# Designing a minibinder for a bacterial folate pathway enzyme

The target is 2-amino-4-hydroxy-6-hydroxymethyldihydropteridine diphosphokinase from Gammaproteobacteria, and its sequence may represent just one domain.

Target sequence: MSLIPVYLGLGSNVERERHLHAGLDALAAFLHDLRCSPVFESEPVGIKSGPFFNLVVSARTDLPLAELSLRLKHIEADNGRYAPERKGLPLDIDVLFYGDLVGDFDGLVLPRARGE

Starting binder, 93 residues: MSILEFFAENIALLELIVEESGSEEAARRELRRQARLLRRFYGLDVDIEAAVDAILRLYRESPGRPFVDMDGEVKFYDSLEEALRAYEEYYGR

Structure prediction before any mutation:
Amino acid sequence: MSLIPVYLGLGSNVERERHLHAGLDALAAFLHDLRCSPVFESEPVGIKSGPFFNLVVSARTDLPLAELSLRLKHIEADNGRYAPERKGLPLDIDVLFYGDLVGDFDGLVLPRARGE
Amino acid sequence: MSILEFFAENIALLELIVEESGSEEAARRELRRQARLLRRFYGLDVDIEAAVDAILRLYRESPGRPFVDMDGEVKFYDSLEEALRAYEEYYGR
């Protein structure tokens, strides 16, 4: 079974440390060779939201892109990303690179810049 | 989107690649790989080695240093005010 290198971007602007930690724990449960960047702070465009914490992880996966994407969406949901009463973005996870894929895969555009 | 803008907008990715690669040669190898994917996806007319050199300069000199990408020719500035002025001079026409 061939493992595919991936890079994922994680971001949060509410309860940032808790949600990033939860995201990393969830990723570590199924991704291989998980490595994590330091946390970086970015300023939001508007003055009414707090700044984001962002980090990137590298890992290897045996999951097809569609299955990986589904797992990431479940992790976001578990952190309240889609709750009607949410404040800001509790946890946002994007696939930045998946092996050498280039293009649009059912709306998932690769390669992808984090946060923009 | 330029290749340098991609990494400037995601300094965490750049930091991870450089720090986890273990050597400048390994970091350059991965940056070349990603730069080629970006060039292909965005249809850019840029030299990959020049792009990788600019990316590594971004990393070395300070993440977040102001820059302007002038159709693949990247210039760094000492302040946001200088970068904005250069941007307006180049693209304001």
């Amino acid at each position: 079974m061939s493992l595919i290198p991936v890079y994922l971007g994680l971001g949060s602007n509410v309860e940032r440390e808790r949600h990033l930690h939860a995201g990393l724990d969830a990723l570590a449960a199924f991704l291989h060779d998980l490595r994590c960047s330091p946390v970086f702070e970015s300023e939001p465009v508007g003055i009414k939201s707090g700044p984001f914490f962002n980090l990137v992880v590298s890992a290897r996966t045996d999951l097809p892109l569609a299955e990986l994407s589904l797992r990431l969406k479940h992790i976001e949901a578990d952190n309240g990303r889609y709750a009607p009463e949410r404040k800001g973005l509790p946890l946002d996870i994007d696939v930045l690179f998946y092996g050498d894929l280039v293009g649009d895969f059912d709306g998932l555009v690769l390669p992808r810049a984090r946060g923009e | 989107m330029s290749i340098l803008e991609f990494f400037a907008e995601n300094i965490a990715l750049l930091e991870l690649i450089v720090e986890e690669s273990g050597s400048e040669e390994a970091a350059r190898r991965e940056l070349r790989r990603q730069a080629r994917l970006l060039r292909r996806f965005y249809g850019l007319d840029v030299d990959i080695e020049a792009a990788v050199d600019a990316i590594l300069r971004l990393y070395r000199e300070s993440p977040g240093r102001p820059f302007v990408d002038m159709d693949g020719e990247v210039k760094f500035y000492d302040s946001l005010e200088e970068a904005l002025r250069a941007y307006e001079e180049y693209y304001g026409r």

The site is a largely hydrophobic surface of strands and loops. Binder helix 2 lies over target Tyr7, Phe40 and Val56, helix 3 runs past target Phe97, Asp100, Val102 and Pro111, and helix 1 reaches target Ala113. All structures and binding effects here are computed, and none is measured.

Each design mutates the current lead and is compared with it. The first lead is the starting binder.

## Helix 3 and its neighbours

Design 1 makes L37S. Binder Leu37, in helix 3, rests against target Phe97, Asp100 and Val102. Does L37S weaken binding?

Result: Yes, predicted binding falls sharply, and no reliable bound structure emerges. Serine is small and polar, so it probably leaves this hydrophobic patch uncovered.

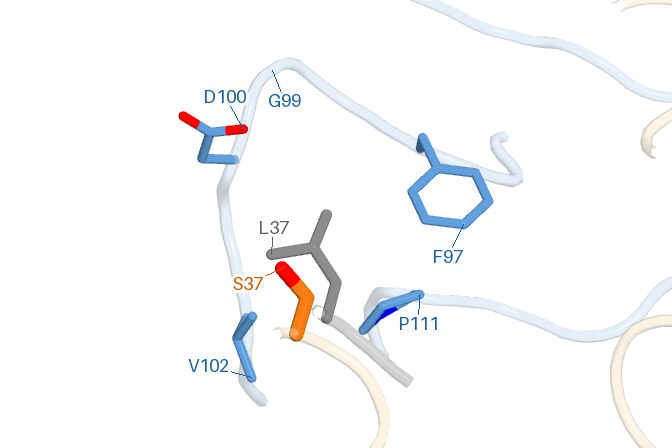
L37S near target Phe97, Asp100 and Val102, with the old side chain in gray, the new one in orange and target residues in blue. Each close-up shows one of several predicted models, with close polar atoms joined by dashes; some don't hold up in repeat predictions, and the text doesn't count them.

Design 2 combines I17T and L37E. Binder Ile17, in helix 2, touches target Tyr7, while Leu37 covers the patch around target Phe97. Does the pair cost us anything in binding?

Result: Yes, much of the predicted binding is lost, and the binder's placement becomes uncertain. Glutamate would put a negative charge beside target Asp100, and threonine offers less nonpolar surface than isoleucine. Either could be responsible.

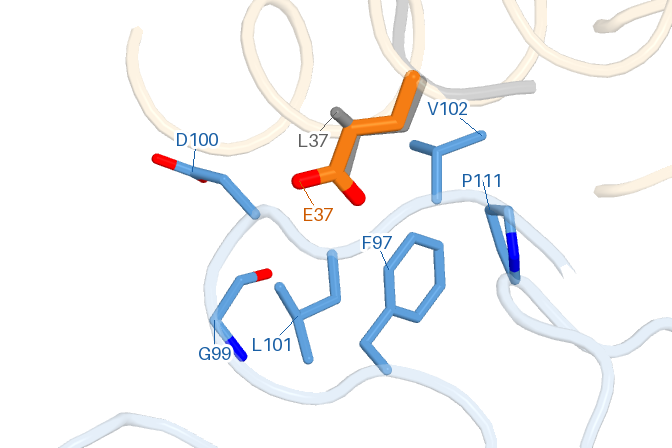
L37E beside target Phe97, Asp100, Val102 and Pro111.

Design 3 makes E30Q. Binder Glu30, in helix 3, lies against target Tyr7 and hydrogen bonds to it. Does E30Q improve binding, or is it a liability?

Result: It is predicted to be a serious liability, with no trustworthy model of the complex. Glutamine has nearly the same shape, which suggests that the charged carboxylate matters, perhaps as a stronger acceptor for the tyrosine hydroxyl.

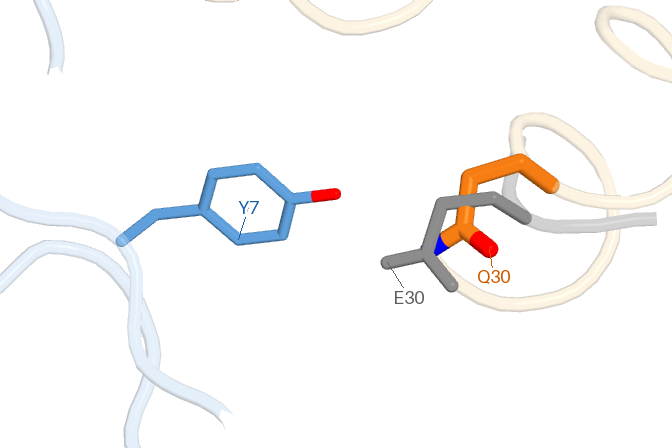
E30Q beside target Tyr7.

Design 4 combines F6Y and R33A. Binder Phe6, in helix 1, contacts target Phe97, Arg112 and Ala113. Binder Arg33, in helix 3, forms a salt bridge with target Asp100 and a hydrogen bond to the backbone of target Gly99. How does this variant stack up against the current lead?

Result: Far behind it in predicted binding, with no dependable binding mode. Alanine can make neither of arginine's polar contacts, though the added hydroxyl at position 6 may also fit poorly.

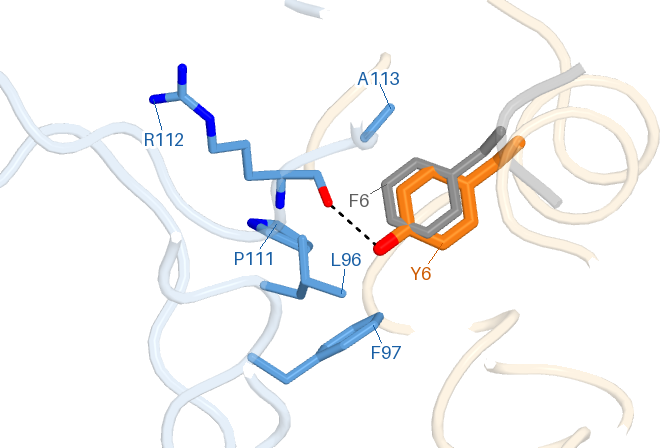
F6Y among target Phe97, Pro111, Arg112 and Ala113.

Design 5 combines R33Y and R40F, both in helix 3. Binder Arg33 holds target Gly99 and Asp100, and binder Arg40 leans on target Val102. Do these mutations weaken binding?

Result: Yes, severely in the prediction, which cannot place the binder with confidence. Two positive charges disappear near an acidic target loop, and aromatic rings are probably poor substitutes.

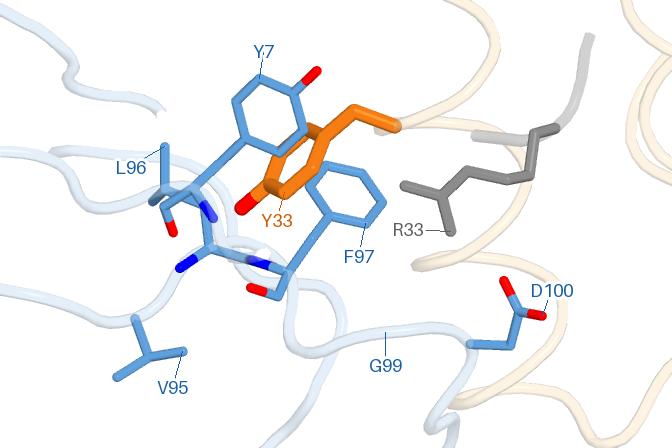
R33Y near target Tyr7, Phe97, Gly99 and Asp100, with the variant overlaid on the earlier design's pose.

Design 6 combines A12G and R33S. Binder Ala12, in helix 2, nestles against target Phe40, Leu55 and Val56, and Arg33 pairs with target Asp100. Is there a cost in binding?

Result: Yes, a heavy predicted cost, and the complex is poorly defined. Glycine removes a packing methyl group and tends to loosen helices, while serine cannot form a salt bridge. Their effects cannot be separated here.

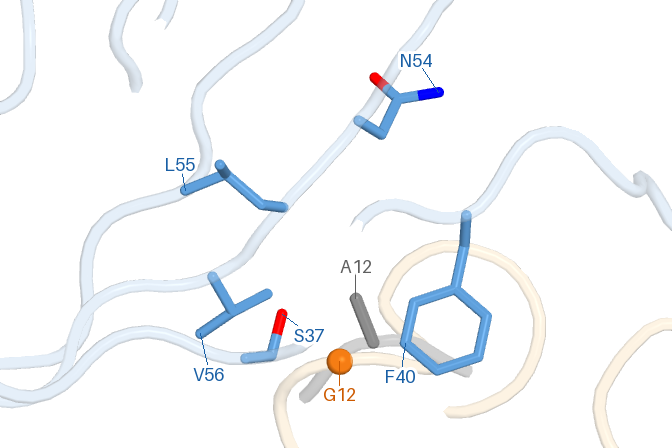
A12G beside target Phe40, Leu55 and Val56.

## The rim and the polar contacts

Design 7 makes E9Q. Binder Glu9, in helix 1, only grazes target Ala113 and Arg114. Does E9Q improve binding, or is it a liability?

Result: It improves predicted binding. Gln9 makes no persistent contact with the target in this model, so contacts do not explain the gain. Removing a negative charge near target Glu116 is one possible reason. This design becomes the current lead.

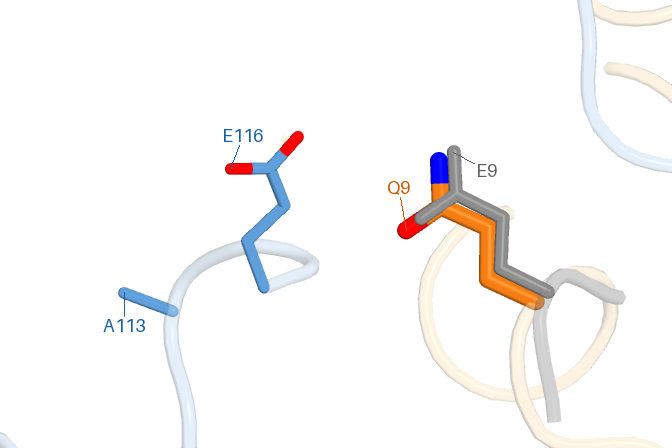
E9Q near target Ala113 and Glu116.

Design 8 combines E20W and R33H. In the current lead, Glu20 of helix 2 hydrogen bonds to target Tyr7 and Ser58, and Arg33 engages target Gly99 and Asp100. How does the variant compare on binding?

Result: It is predicted to fall far behind, and no convincing complex forms. Tryptophan cannot accept hydrogen bonds as glutamate does, and histidine is shorter than arginine and mostly uncharged. Both polar sites may suffer.

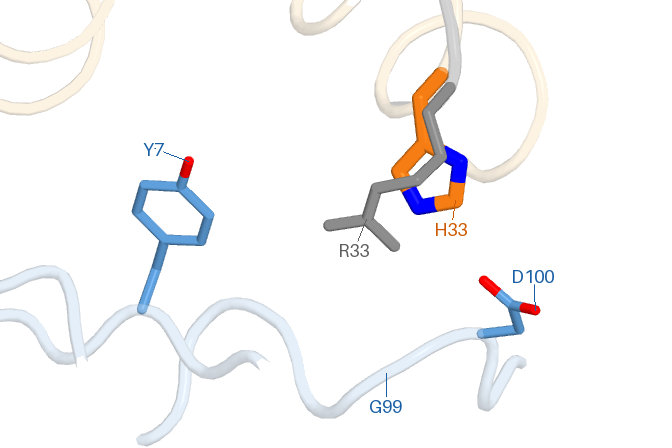
R33H near target Tyr7, Gly99 and Asp100.

Design 9 combines A12R and R33Q. Binder Ala12 fits against target Phe40, Leu55 and Val56, and Arg33 bridges to target Asp100. Does this pair weaken binding?

Result: Yes, predicted binding drops steeply, leaving the binder without a clear position. Arginine is probably too large and polar for alanine's space, and glutamine lacks the charge to pair with aspartate.

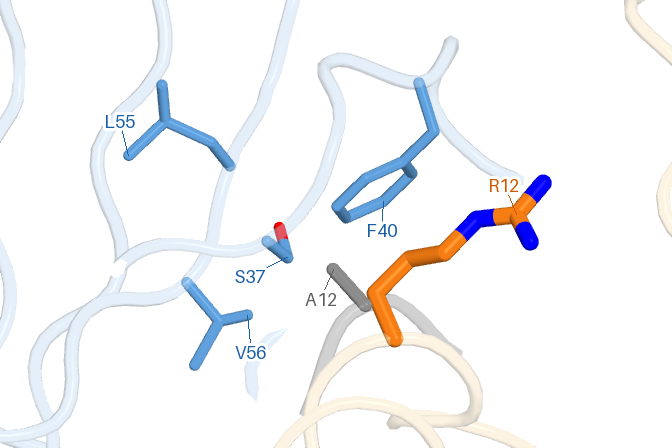
A12R against target Ser37, Phe40, Leu55 and Val56.

Design 10 makes R33Y alone, replacing the binder arginine that contacts target Gly99 and Asp100. Does it cost us anything?

Result: Yes, the predicted loss is large, and there is no reliable bound structure. Changing Arg33 is therefore enough by itself. A need for a long, positive side chain here would fit all the alanine, serine, histidine, glutamine and tyrosine variants, although only tyrosine is tested alone.

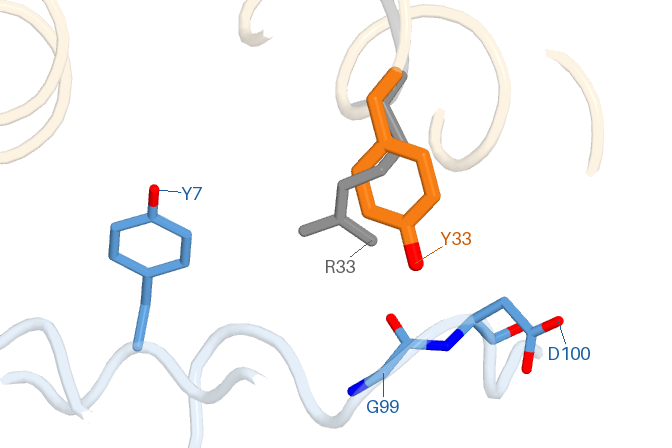
R33Y beside target Tyr7, Gly99 and Asp100.

## Packing from Tyr7 to Pro111 on the target

Design 11 combines Q34I and Y87L. Binder Gln34, in helix 3, rests on target Phe97, while binder Tyr87, in helix 5, has no lasting target contact. Does the pair improve binding, or is it a liability?

Result: It improves predicted binding. Ile34 keeps the contact with target Phe97, and Leu87 makes no consistent contact in this model. The binder shifts, losing Ile11's contact with target Phe40 and Arg40's hydrogen bond to the target Asp100 backbone. A nonpolar side chain plausibly suits Phe97 better, but neither mutation can take sole credit. Both join E9Q in the current lead.

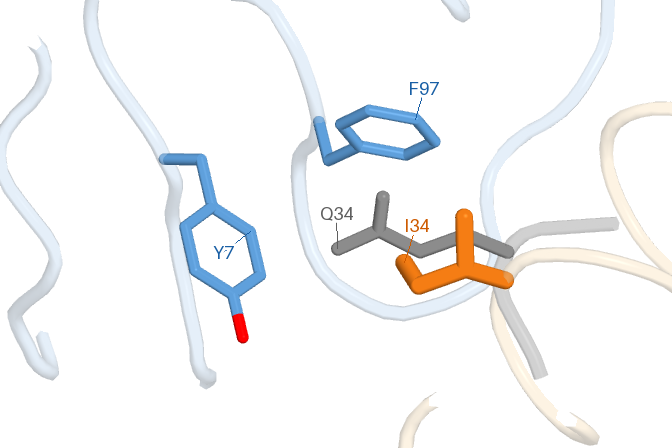
Q34I beside target Tyr7 and Phe97.

Design 12 combines L16V and I17F in helix 2. Binder Leu16 reaches target Tyr7 and the stretches from Arg35 to Ser37 and Val56 to Ser58. Binder Ile17 also touches target Tyr7. How does this variant stack up?

Result: Far behind the current lead in predicted binding, with its placement unresolved. Valine may leave the pocket underfilled and is less suited to a helix, while phenylalanine may crowd target Tyr7.

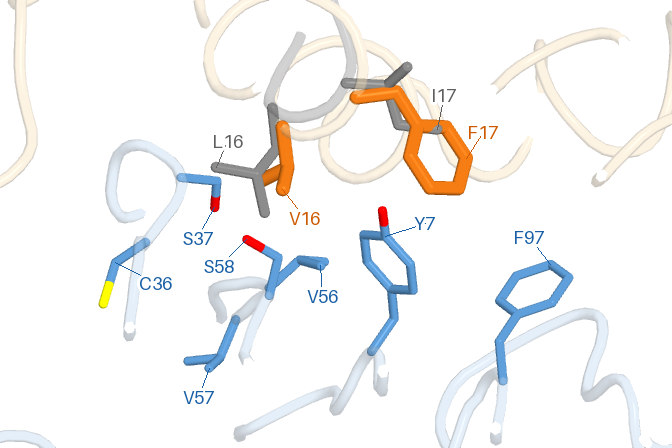
L16V and I17F near target Tyr7, Ser37, Val56, Ser58 and Phe97.

Design 13 makes E30V, at the binder glutamate that hydrogen bonds to target Tyr7. Does E30V weaken binding?

Result: Yes, greatly, according to the prediction. Val30 hardly reaches the tyrosine, and binder Arg33 loses its hydrogen bond to target Gly99. Binder Phe6 picks up target Arg112, but that apparently cannot offset the lost polar contacts.

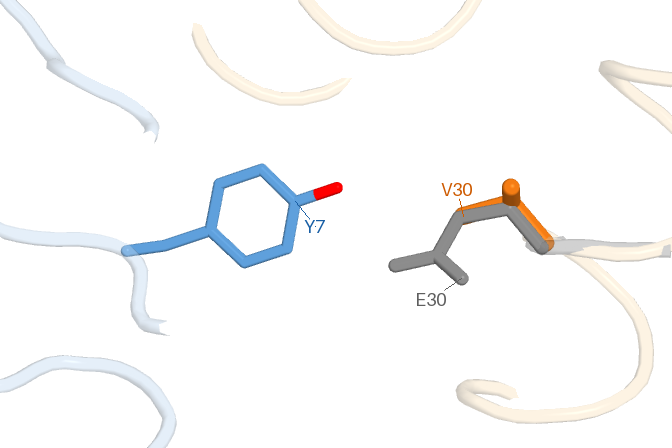
E30V beside target Tyr7.

Design 14 makes E30S, replacing the same partner of target Tyr7. Is there a cost in binding?

Result: Yes, a large predicted one. Ser30 has no stable target contact, although binder Glu20 gains a hydrogen bond to target Tyr7 and binder Phe6 gains contact with target Arg112. Taken together, glutamine, valine and serine suggest that position 30 needs both reach and negative charge.

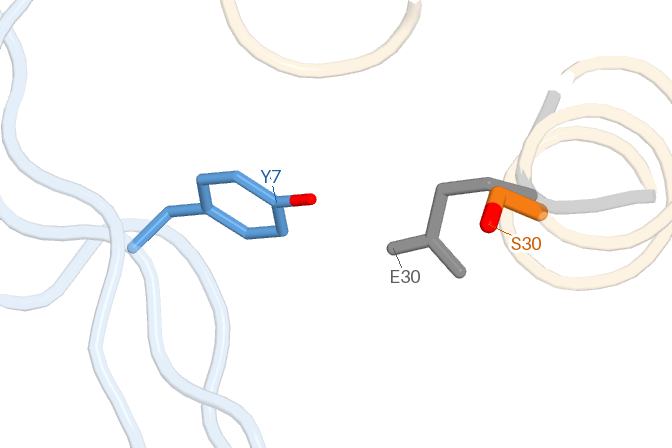
E30S beside target Tyr7.

Design 15 combines I34M and F41L in helix 3. Binder Ile34 touches target Phe97, and binder Phe41 covers target Val102, Val109, Leu110 and Pro111. Does the pair improve binding, or is it a liability?

Result: It improves predicted binding. Met34 spans target Tyr7 and Phe97, while Leu41 keeps all of Phe41's partners except Leu110. As the binder shifts, its Phe6 gains target Pro111 and Arg112, and its Leu37 gains target Pro111. Flexible methionine and smaller leucine may together let the helix settle more snugly. Both are carried into the current lead.

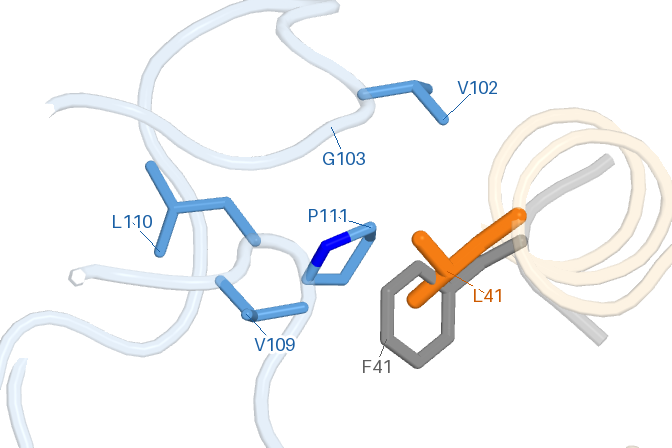
F41L against target Val102, Val109, Leu110 and Pro111.

## Loops and flanks

Design 16 makes K75R. Binder Lys75 sits in a loop with no regular target contact. How does K75R compare with the current lead?

Result: Roughly level in predicted binding. Arg75 also stays clear of the target, as might be expected of a swap that keeps the charge. Elsewhere, binder Glu20 gains contact with target Arg35, and binder Ala12 loses target Val56. The lead keeps Lys75.

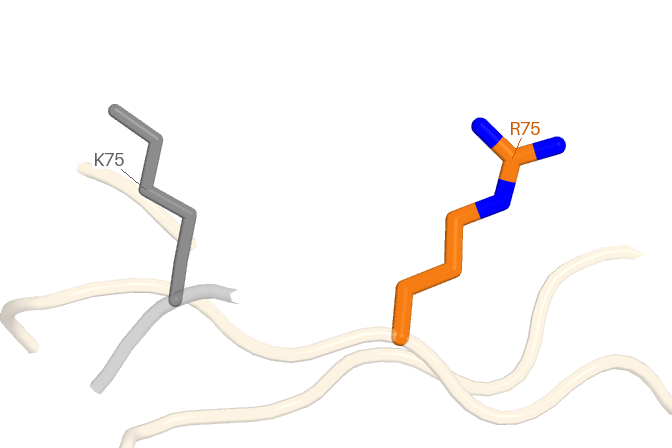
K75R, with the old binder overlaid on the new pose and no target residue near enough to draw.

Design 17 combines L41S and P66Y. Binder Leu41 contacts target Val102, Val109 and Pro111, and Pro66, in a binder loop, rests on target Phe40. Does the pair weaken binding?

Result: Yes, predicted binding is weaker. Ser41 only brushes the target, and Tyr66 holds no steady contact. The binder moves, and its Leu13 gains target Phe97. However, its Phe6 loses target Pro111, Glu30 loses packing on target Tyr7, and Asn10 loses a hydrogen bond to the target Ala113 backbone. Reduced hydrophobic packing at either mutated site could explain the decline.

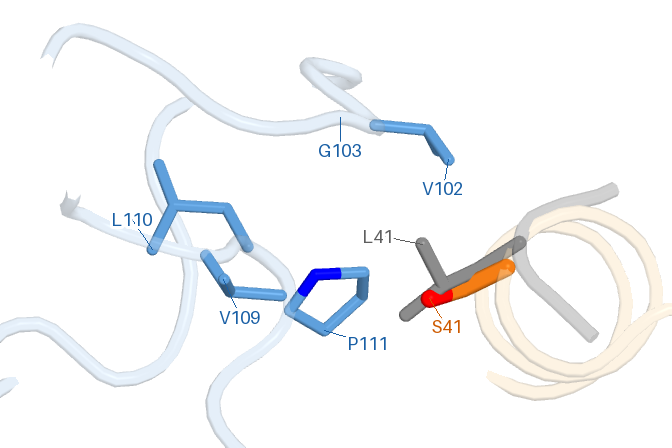
L41S near target Val102, Leu110 and Pro111.

Design 18 combines F6V and E15L. Binder Phe6 lies across target Phe97, Pro111, Arg112 and Ala113, and binder Glu15, in helix 2, touches target Pro38. Do these mutations cost us anything?

Result: Yes, predicted binding is far weaker. Val6 just skims target Ala113, and Leu15 makes no lasting contact. In the shifted complex, binder Leu13 gains target Phe97 and binder Glu20 gains target Arg35 and Ser58, while Glu30 loses packing on target Tyr7. Losing the broad aromatic ring is a likely cause, though E15L may contribute.

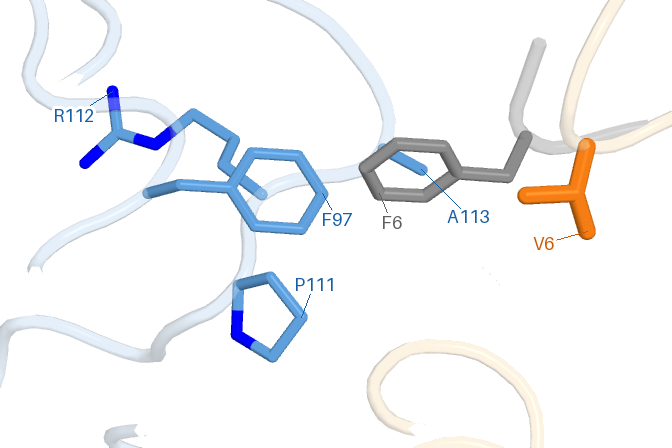
F6V near target Phe97, Pro111, Arg112 and Ala113.

Design 19 makes E15A, shortening the binder side chain that touches target Pro38. Does it improve binding, or is it a liability?

Result: Neither; the predicted effect is about neutral. Ala15 contacts target Phe40 instead, and binder Asn10 trades its hydrogen bond to target Ala113 for packing on target Arg114. Glutamate appears dispensable here, but the lead stays unchanged.

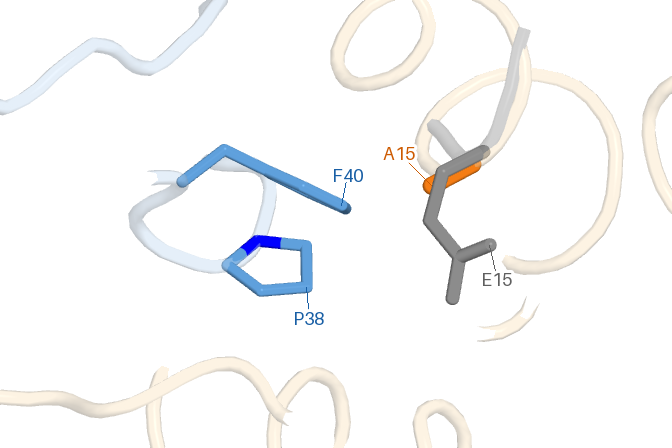
E15A near target Pro38 and Phe40.

## What this target wants from a binder

Design 15 is the best overall. It carries E9Q, Q34M, F41L and Y87L, and its predicted binding is far better than that of the starting binder.

Final sequence: MSILEFFAQNIALLELIVEESGSEEAARRELRRMARLLRRLYGLDVDIEAAVDAILRLYRESPGRPFVDMDGEVKFYDSLEEALRALEEYYGR

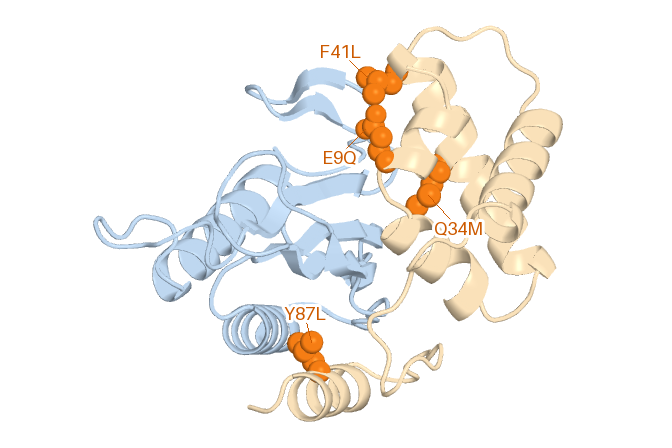
The final complex, with the target in pale blue, the binder in pale orange and side chains that differ from the start as orange spheres.

This complex is modelled with confidence. In it, binder Gln9 touches target Ala113, binder Val68 forms a backbone hydrogen bond with target Val39, and helix 5 joins the interface, with Leu87 against target Glu17, Leu20 and Phe53.

The predictions favor three binder residues most clearly, each supported by single mutations: negative Glu30 for target Tyr7, positive Arg33 for target Gly99 and Asp100, and hydrophobic Leu37 over target Phe97 and Val102. They also prefer neutral glutamine to glutamate at binder position 9.

Paired mutations give less certain support for Phe6 near target Pro111, small Ala12 against target Phe40, Leu16 and Ile17 around target Tyr7, and nonpolar Met34 and Leu41 along helix 3. Binder position 15 tolerates alanine, and position 75 tolerates arginine.

On these predictions, avoid removing the charges at binder positions 30 and 33, putting polar side chains into the hydrophobic patch, or changing the size of the closely fitted residues at positions 12 and 16.